# Editing a minibinder against shikimate kinase

The target is shikimate kinase from Xanthomonadaceae, or possibly one domain of it.

Target sequence: MAESIVVYGPMASGKSLNAEAICQAYGLKRVVELDERLQRKGEDWQLSQNDVVMLTNDQALAERTAQRMRVKTVAITEARLRVGAAWRALR

Starting binder: SEELRRRLLRILIRSGIFTPEQIQQNLDWFNMLPDEEEQEGALEQVIKELRRELKKKKAAKKKKKKKQ

Structure prediction before any mutation:
């Protein structure tokens, strides 16, 4: 069981494409897309302090979410470095 | 590439959905990409994702109007 993180980076920075690789690099299990406003209540915010990579384009939202959940933010540039060779570049 | 950076900036400004801070974050990321090929891929992806976001916004407005 590992502490969740909130990964932020701008549109098209590769967050979603590399979400699984980020999970592997940080020892996490699930991905939650914070920027997608799902209409199904009760499931949109099944956020956990553990085992989740949370993704957002919005750094301010990432910081607010991380503070609320008592977890850390990670810039996409840092996540890319952690993933290393497994990173899938946009081409 | 200066040309690709200018295209990205123009697209982000013209979309009308980003704050100046968000635009700057996009540019900073874009400038960190290691080569022009990856910059071209990123620009293409921005256009694709932006089109999806604008379609979502238009659909949400239509749904709200219909409910009224």
């Amino acid at each position: 069981m590992a502490e969740s993180i909130v990964v932020y980076g701008p549109m098209a920075s590769g967050k979603s494409l590399n979400a699984e690789a980020i999970c592997q690099a940080y020892g996490l299990k699930r991905v939650v897309e914070l920027d997608e406003r799902l209409q199904r209540k009760g499931e949109d915010w099944q956020l956990s302090q553990n085992d989740v990579v949370m993704l957002t384009n919005d750094q301010a939202l990432a910081e607010r979410t991380a503070q609320r959940m008592r977890v850390k933010t990670v810039a996409i540039t840092e996540a890319r470095l952690r993933v290393g060779a497994a990173w899938r570049a946009l081409r | 590439s200066e040309e690709l950076r200018r295209r990205l900036l123009r697209i982000l400004i013209r979309s009308g959905i980003f704050t100046p801070e968000q635009i700057q974050q996009n540019l900073d990321w874009f400038n960190m990409l290691p080569d022009e090929e990856e910059q071209e891929g990123a620009l293409e992806q921005v256009i694709k994702e932006l089109r999806r976001e604008l379609k979502k916004k238009k659909a949400a407005k239509k749904k709200k109007k219909k409910k009224q």

The structures and binding effects described here may be plausible, but all come from computation and none from measurement.

## The binder's second and third helices

The first round makes the edit W29L. Trp29, in the binder's second helix, packs against the target's Pro10, Ser13, Ile76 and Thr77. The variant is predicted to perform worse than the starting design, and it finds no reliable position on the target. Leucine is hydrophobic too, but it is probably too small to reach from the target's loop to its helix as the broad indole ring does. Trp29 stays.

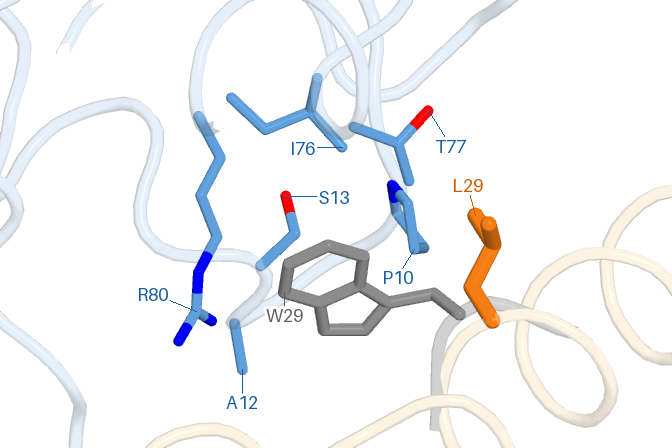
W29L, laid onto the earlier design's pose near the target's Pro10, Ser13, Ile76 and Thr77, with the old side chain in gray, the new one in orange and target residues in blue. Here and below, any dashes link polar atoms that lie close in one sampled model; the discussion ignores those that don't recur across predictions.

Next comes K56R, in the third helix, where Lys56 has no lasting contact with the target. If you make this edit, predicted binding stays put. Arg56 only grazes the target's Asp35, and elsewhere the binder's Glu37 stops packing on the target's Arg91. Exchanging one long, positive side chain for another seems to matter little this far out, and the edit is not kept.

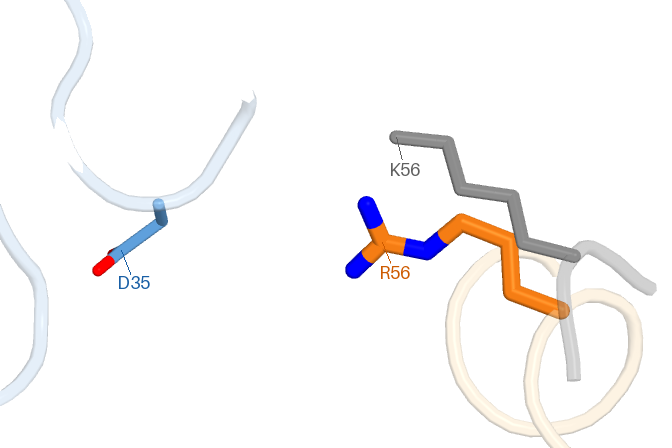
K56R, shown with the target's Asp35.

Round 3 tries E38D. The binder's Glu38, also in the third helix, forms a salt bridge with the target's Arg80 and packs on Ala89. The predicted affinity is compromised, and the model no longer places the binder with confidence. Aspartate keeps the negative charge but is one methylene shorter, which suggests that the charge needs glutamate's reach to pair well with Arg80. Glu38 is retained.

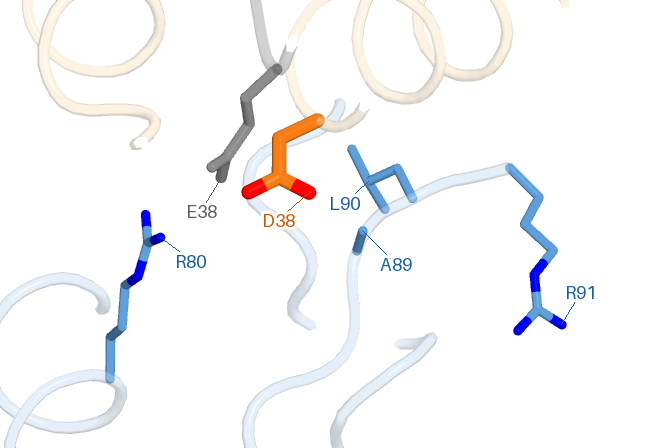
E38D, shown with the target's Arg80, Ala89, Leu90 and Arg91.

## Facing the target's Met11 and Ala12

Round 4 makes E49R. The binder's Glu49 packs on the target's Met11 and hydrogen-bonds to the backbone of Ala12. The variant is expected to perform worse than the best design so far, still the starting sequence. No dependable binding arrangement emerges, so the cause is uncertain. Arginine reverses the charge and adds bulk, and either change could be awkward against this loop. The edit is dropped.

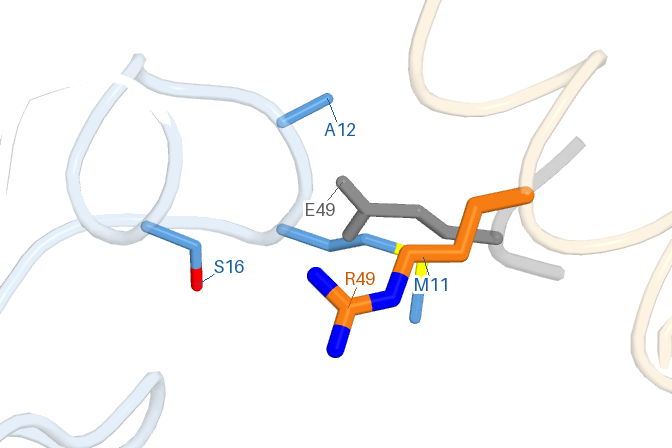
E49R, shown with the target's Met11, Ala12 and Ser16.

One helical turn back, round 5 makes V46L. The binder's Val46 packs on the target's Ala12. With this edit, predicted binding goes up. Leu46 reaches the target's Met11, and the binder's Leu50 now packs on that methionine too, although Glu37 loses its packing on Arg91. The longer side chain likely helps gather a hydrophobic cluster around Met11, and leucine also suits a helix better than valine does. V46L is carried forward.

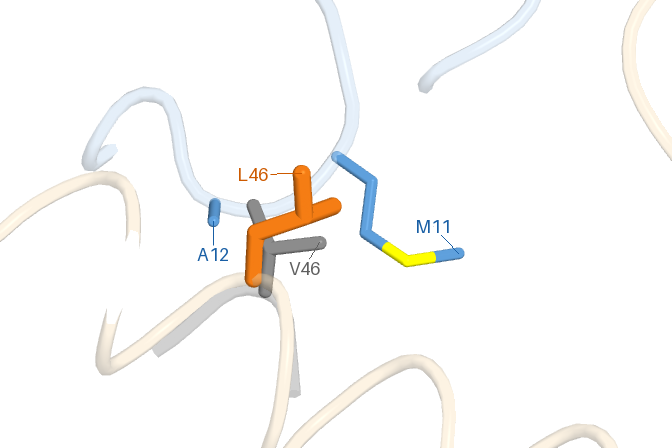
V46L, shown with the target's Met11 and Ala12.

Round 6 adds A42M to that design. The binder's Ala42 makes only glancing contact with the target's Ala12 and Leu90. The computed affinity is improved. Met42 packs on Ala12, and the binder's Trp29 gains packing against the target's Ile76, Thr77 and Arg80. A flexible, nonpolar side chain plausibly fills space that alanine leaves empty. Meanwhile the binder's Glu49 loses both its packing and its hydrogen bond to Ala12, so that bond appears dispensable in this setting. A42M joins V46L in the best design so far.

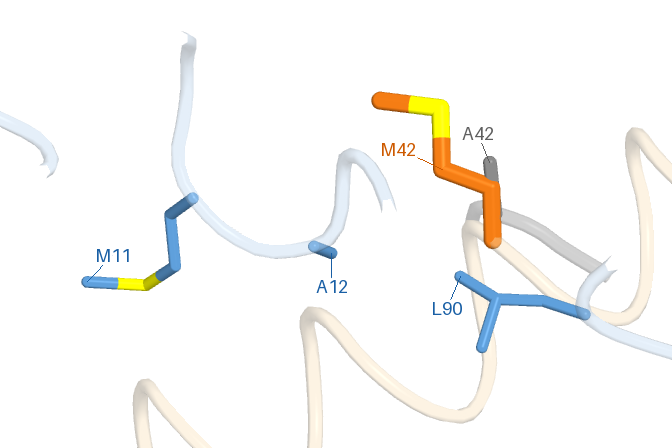
A42M, shown with the target's Met11, Ala12 and Leu90.

## Beside the target's Pro10 and Gln59

Round 7 returns to the second helix with N26S. The binder's Asn26 packs on the target's Pro10. Against the target, this variant is predicted to outperform the best design so far. Ser26 hardly meets Pro10, so added contact does not explain the gain. One possibility is that a smaller side chain lets the surrounding surfaces settle together without burying a polar amide. N26S is kept alongside A42M and V46L.

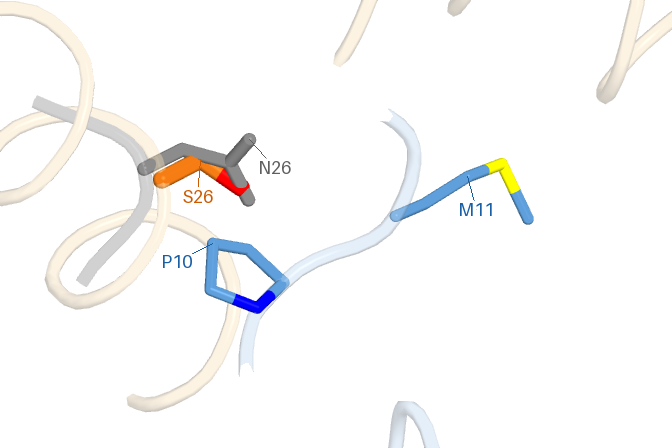
N26S, shown with the target's Pro10 and Met11.

Round 8 edits the same position with S26Q, replacing the serine that just brushes the target's Pro10. If you make this edit, modelled binding goes down. Gln26 packs on Pro10 and hydrogen-bonds to the backbone of Met11, but the binder's Trp29 loses its packing on Arg80. Serine thus ranks above both asparagine and glutamine, which suggests that space is tight here. A larger residue can make contacts of its own while disturbing a more valuable neighbor. Ser26 stays.

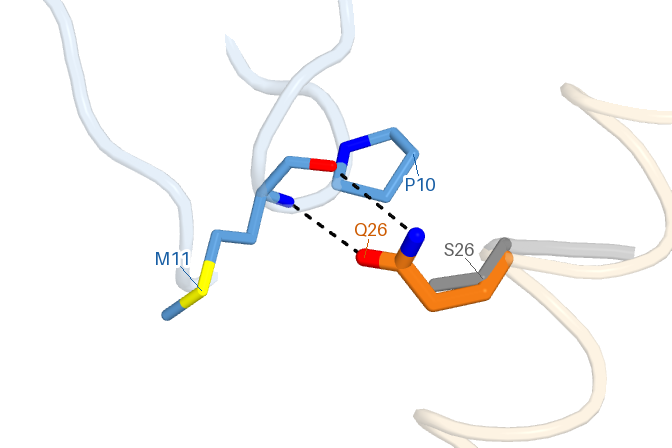
S26Q, shown with the target's Pro10 and Met11.

Next door, round 9 makes Q25G. The binder's Gln25 forms a hydrogen bond with the target's Gln59. The predicted affinity is essentially unaltered. Gly25 gives up that bond and has only a faint contact with Pro10. A hydrogen bond at an exposed edge often adds little, since water can satisfy both partners, and that may be the case here. The design keeps Gln25.

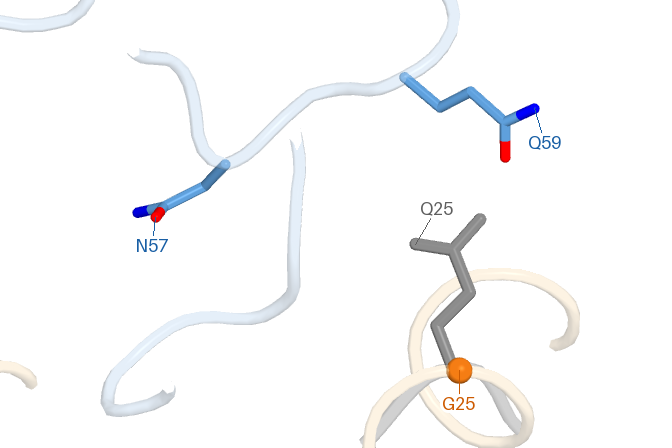
Q25G, shown with the target's Asn57 and Gln59.

## Along the third helix and the loop before it

Round 10 makes L46E. In the best design so far, Leu46 packs on the target's Met11 and Ala12. The variant is predicted to perform far worse than that design, and it has no trustworthy docked position. Glutamate would put a charge into a nonpolar cluster, where losing its surrounding water is likely to be costly. Taken with the valine result, this points to a position that needs both hydrophobicity and sufficient length. Leu46 stays.

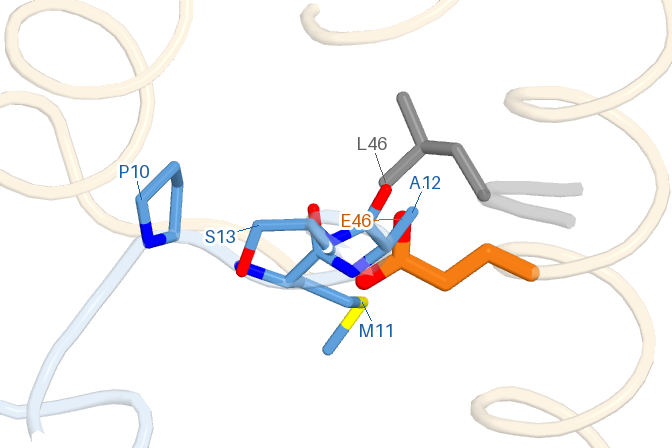
L46E, laid onto the earlier design's pose near the target's Pro10, Met11, Ala12 and Ser13.

Round 11 tries E38I, at the binder glutamate that pairs with the target's Arg80 and packs on Ala89. With this edit, predicted binding drops sharply. Ile38 makes no stable contact, and the binder shifts on the target. Its Glu37 takes over the contacts with Arg80 and Ala89, its Gly41 forms a backbone-to-backbone hydrogen bond with Arg91, and its Met42 comes off Ala12. The substitute salt bridge apparently cannot make up for the displacement. Aspartate offers charge without the reach and isoleucine offers no charge, so position 38 seems to need both. Glu38 is kept.

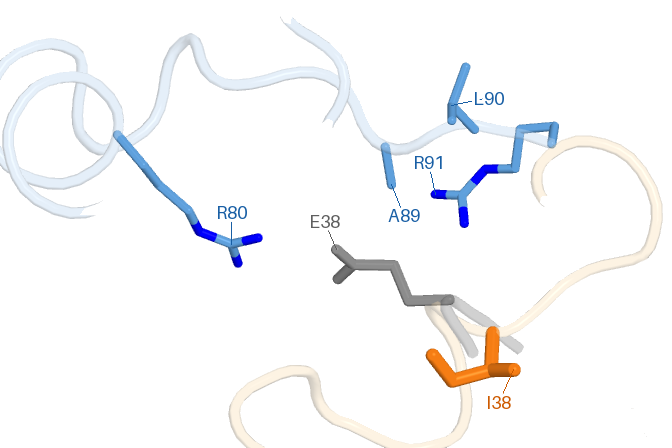
E38I, shown with the target's Arg80, Ala89, Leu90 and Arg91.

Round 12 makes E37Q at the neighboring binder glutamate, which forms a salt bridge with the target's Arg91. The computed affinity is about the same. Gln37 only skims Leu90 and Arg91, while the binder's Met32 picks up packing on Arg80. The lost salt bridge may be worth little, perhaps because the binder's Asp35 also pairs with Arg91, or the new packing may offset it. The edit is not carried forward.

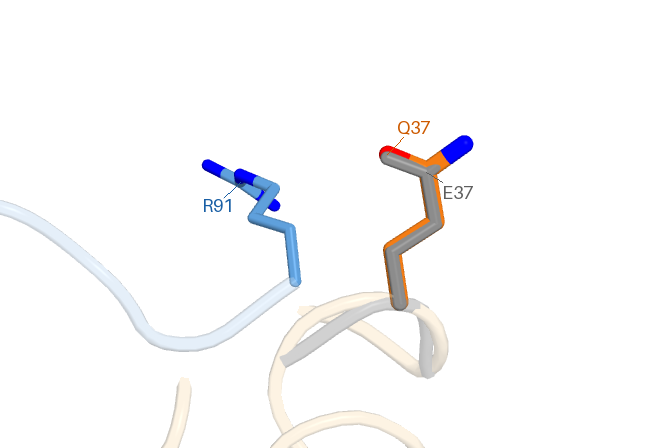
E37Q, shown with the target's Arg91.

Round 13 makes L50F. The binder's Leu50 packs on the target's Met11. This variant is expected to perform worse than the best design so far. Although larger, Phe50 keeps only a marginal contact with Met11. The flat, rigid ring probably cannot fit against the methionine as leucine's branched tip does, so extra hydrophobic bulk brings no benefit. Leu50 stays.

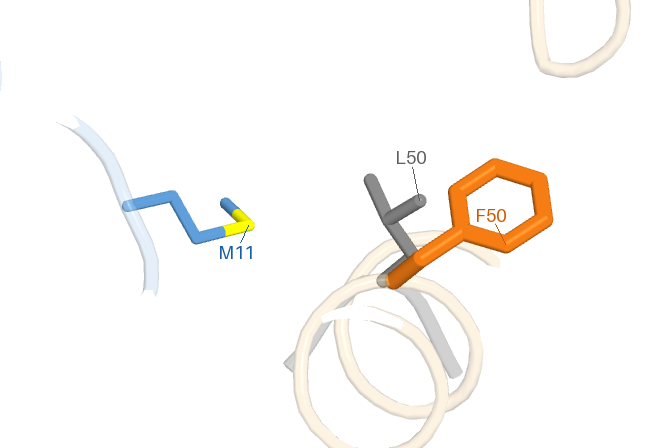
L50F, shown with the target's Met11.

Round 14 revisits the binder's Glu37, salt-bridge partner of the target's Arg91, with E37D. If you make this edit, modelled binding holds steady. Asp37 lies only loosely against Leu90 and Arg91, and the binder's Met32 again gains packing on Arg80. Removing the charge and shortening the side chain are both tolerated here, in contrast to position 38. Adjacent salt bridges can evidently differ greatly in their predicted worth. Glu37 remains.

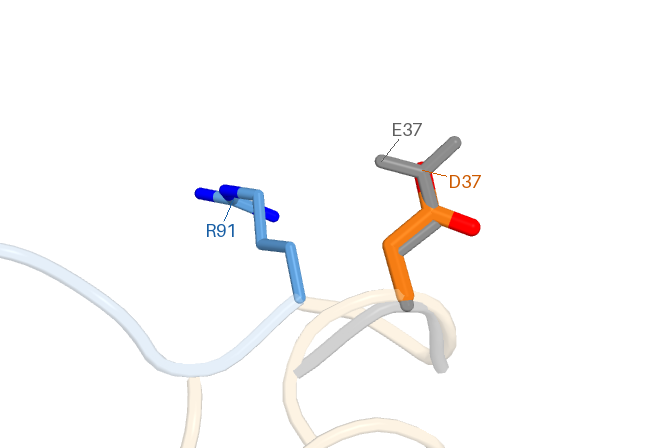
E37D, shown with the target's Arg91.

Round 15 makes K61S toward the end of the third helix, where the binder's Lys61 has no persistent contact with the target. The predicted affinity is unaltered. Ser61 makes no such contact either, and the position is probably too remote for its charge or size to matter much. The edit is left out.

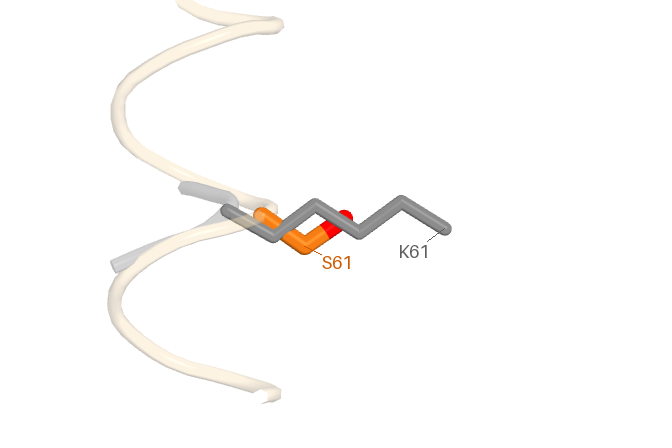
K61S, with no target residue close enough to be drawn.

Round 16 makes P34D in the binder loop before the third helix. Pro34 lightly touches the target's Arg80. The variant is predicted to perform on par with the best design so far. Asp34 forms no lasting contact, though elsewhere the binder's Arg52 gains a salt bridge with the target's Glu36. Placing an acid near an arginine does not guarantee a pairing, and the distant new bridge brings no evident net gain. Pro34 stays.

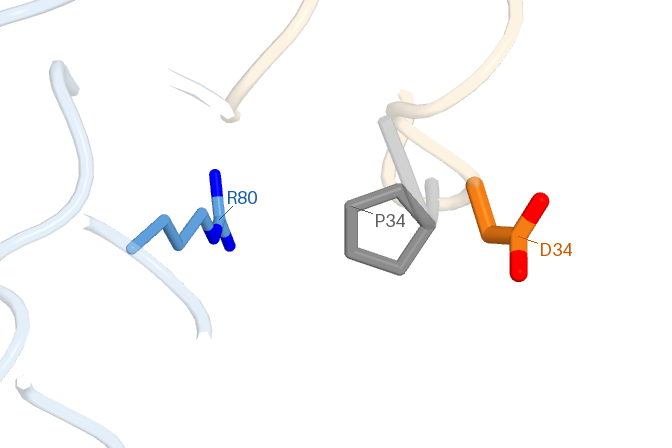
P34D, shown with the target's Arg80.

## The complex as a whole

The best design overall carries N26S, A42M and V46L. It is predicted to bind far better than the starting design, and its interface is modelled with confidence.

Final binder: SEELRRRLLRILIRSGIFTPEQIQQSLDWFNMLPDEEEQEGMLEQLIKELRRELKKKKAAKKKKKKKQ

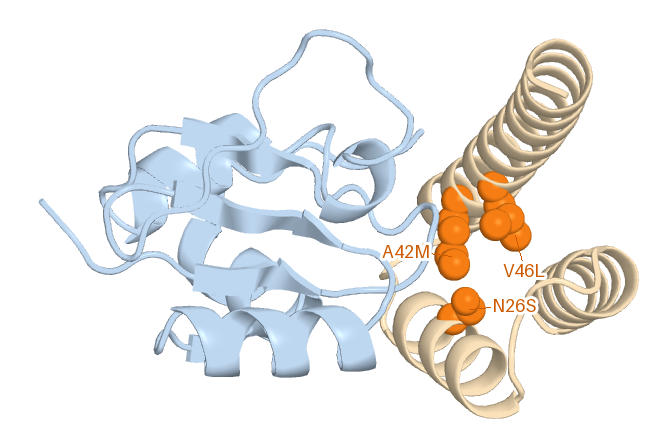
The whole final complex, with the target in pale blue, the binder in pale orange and the side chains that differ from the start as orange spheres.

The predictions favor a large aromatic residue at binder position 29, where tryptophan packs on the target's Pro10, Ser13, Ile76, Thr77, Arg80 and Trp87. They also favor glutamate at 38, with the charge and reach to pair with Arg80. Around the target's Met11 and Ala12, they prefer aliphatic side chains that fit closely: methionine at 42 and leucine at 46 and 50. The binder's Phe18, Gln45 and Glu49 also pack on this patch, though the first two are untested. Position 26 does best with a small serine.

The contacts from binder positions 25 and 37 appear optional, and the edits tried at 34, 56 and 61 make little predicted difference. The changes to avoid are shrinking Trp29, shortening or neutralizing Glu38, and placing a charge at 46, arginine at 49, phenylalanine at 50 or a bulkier amide at 26.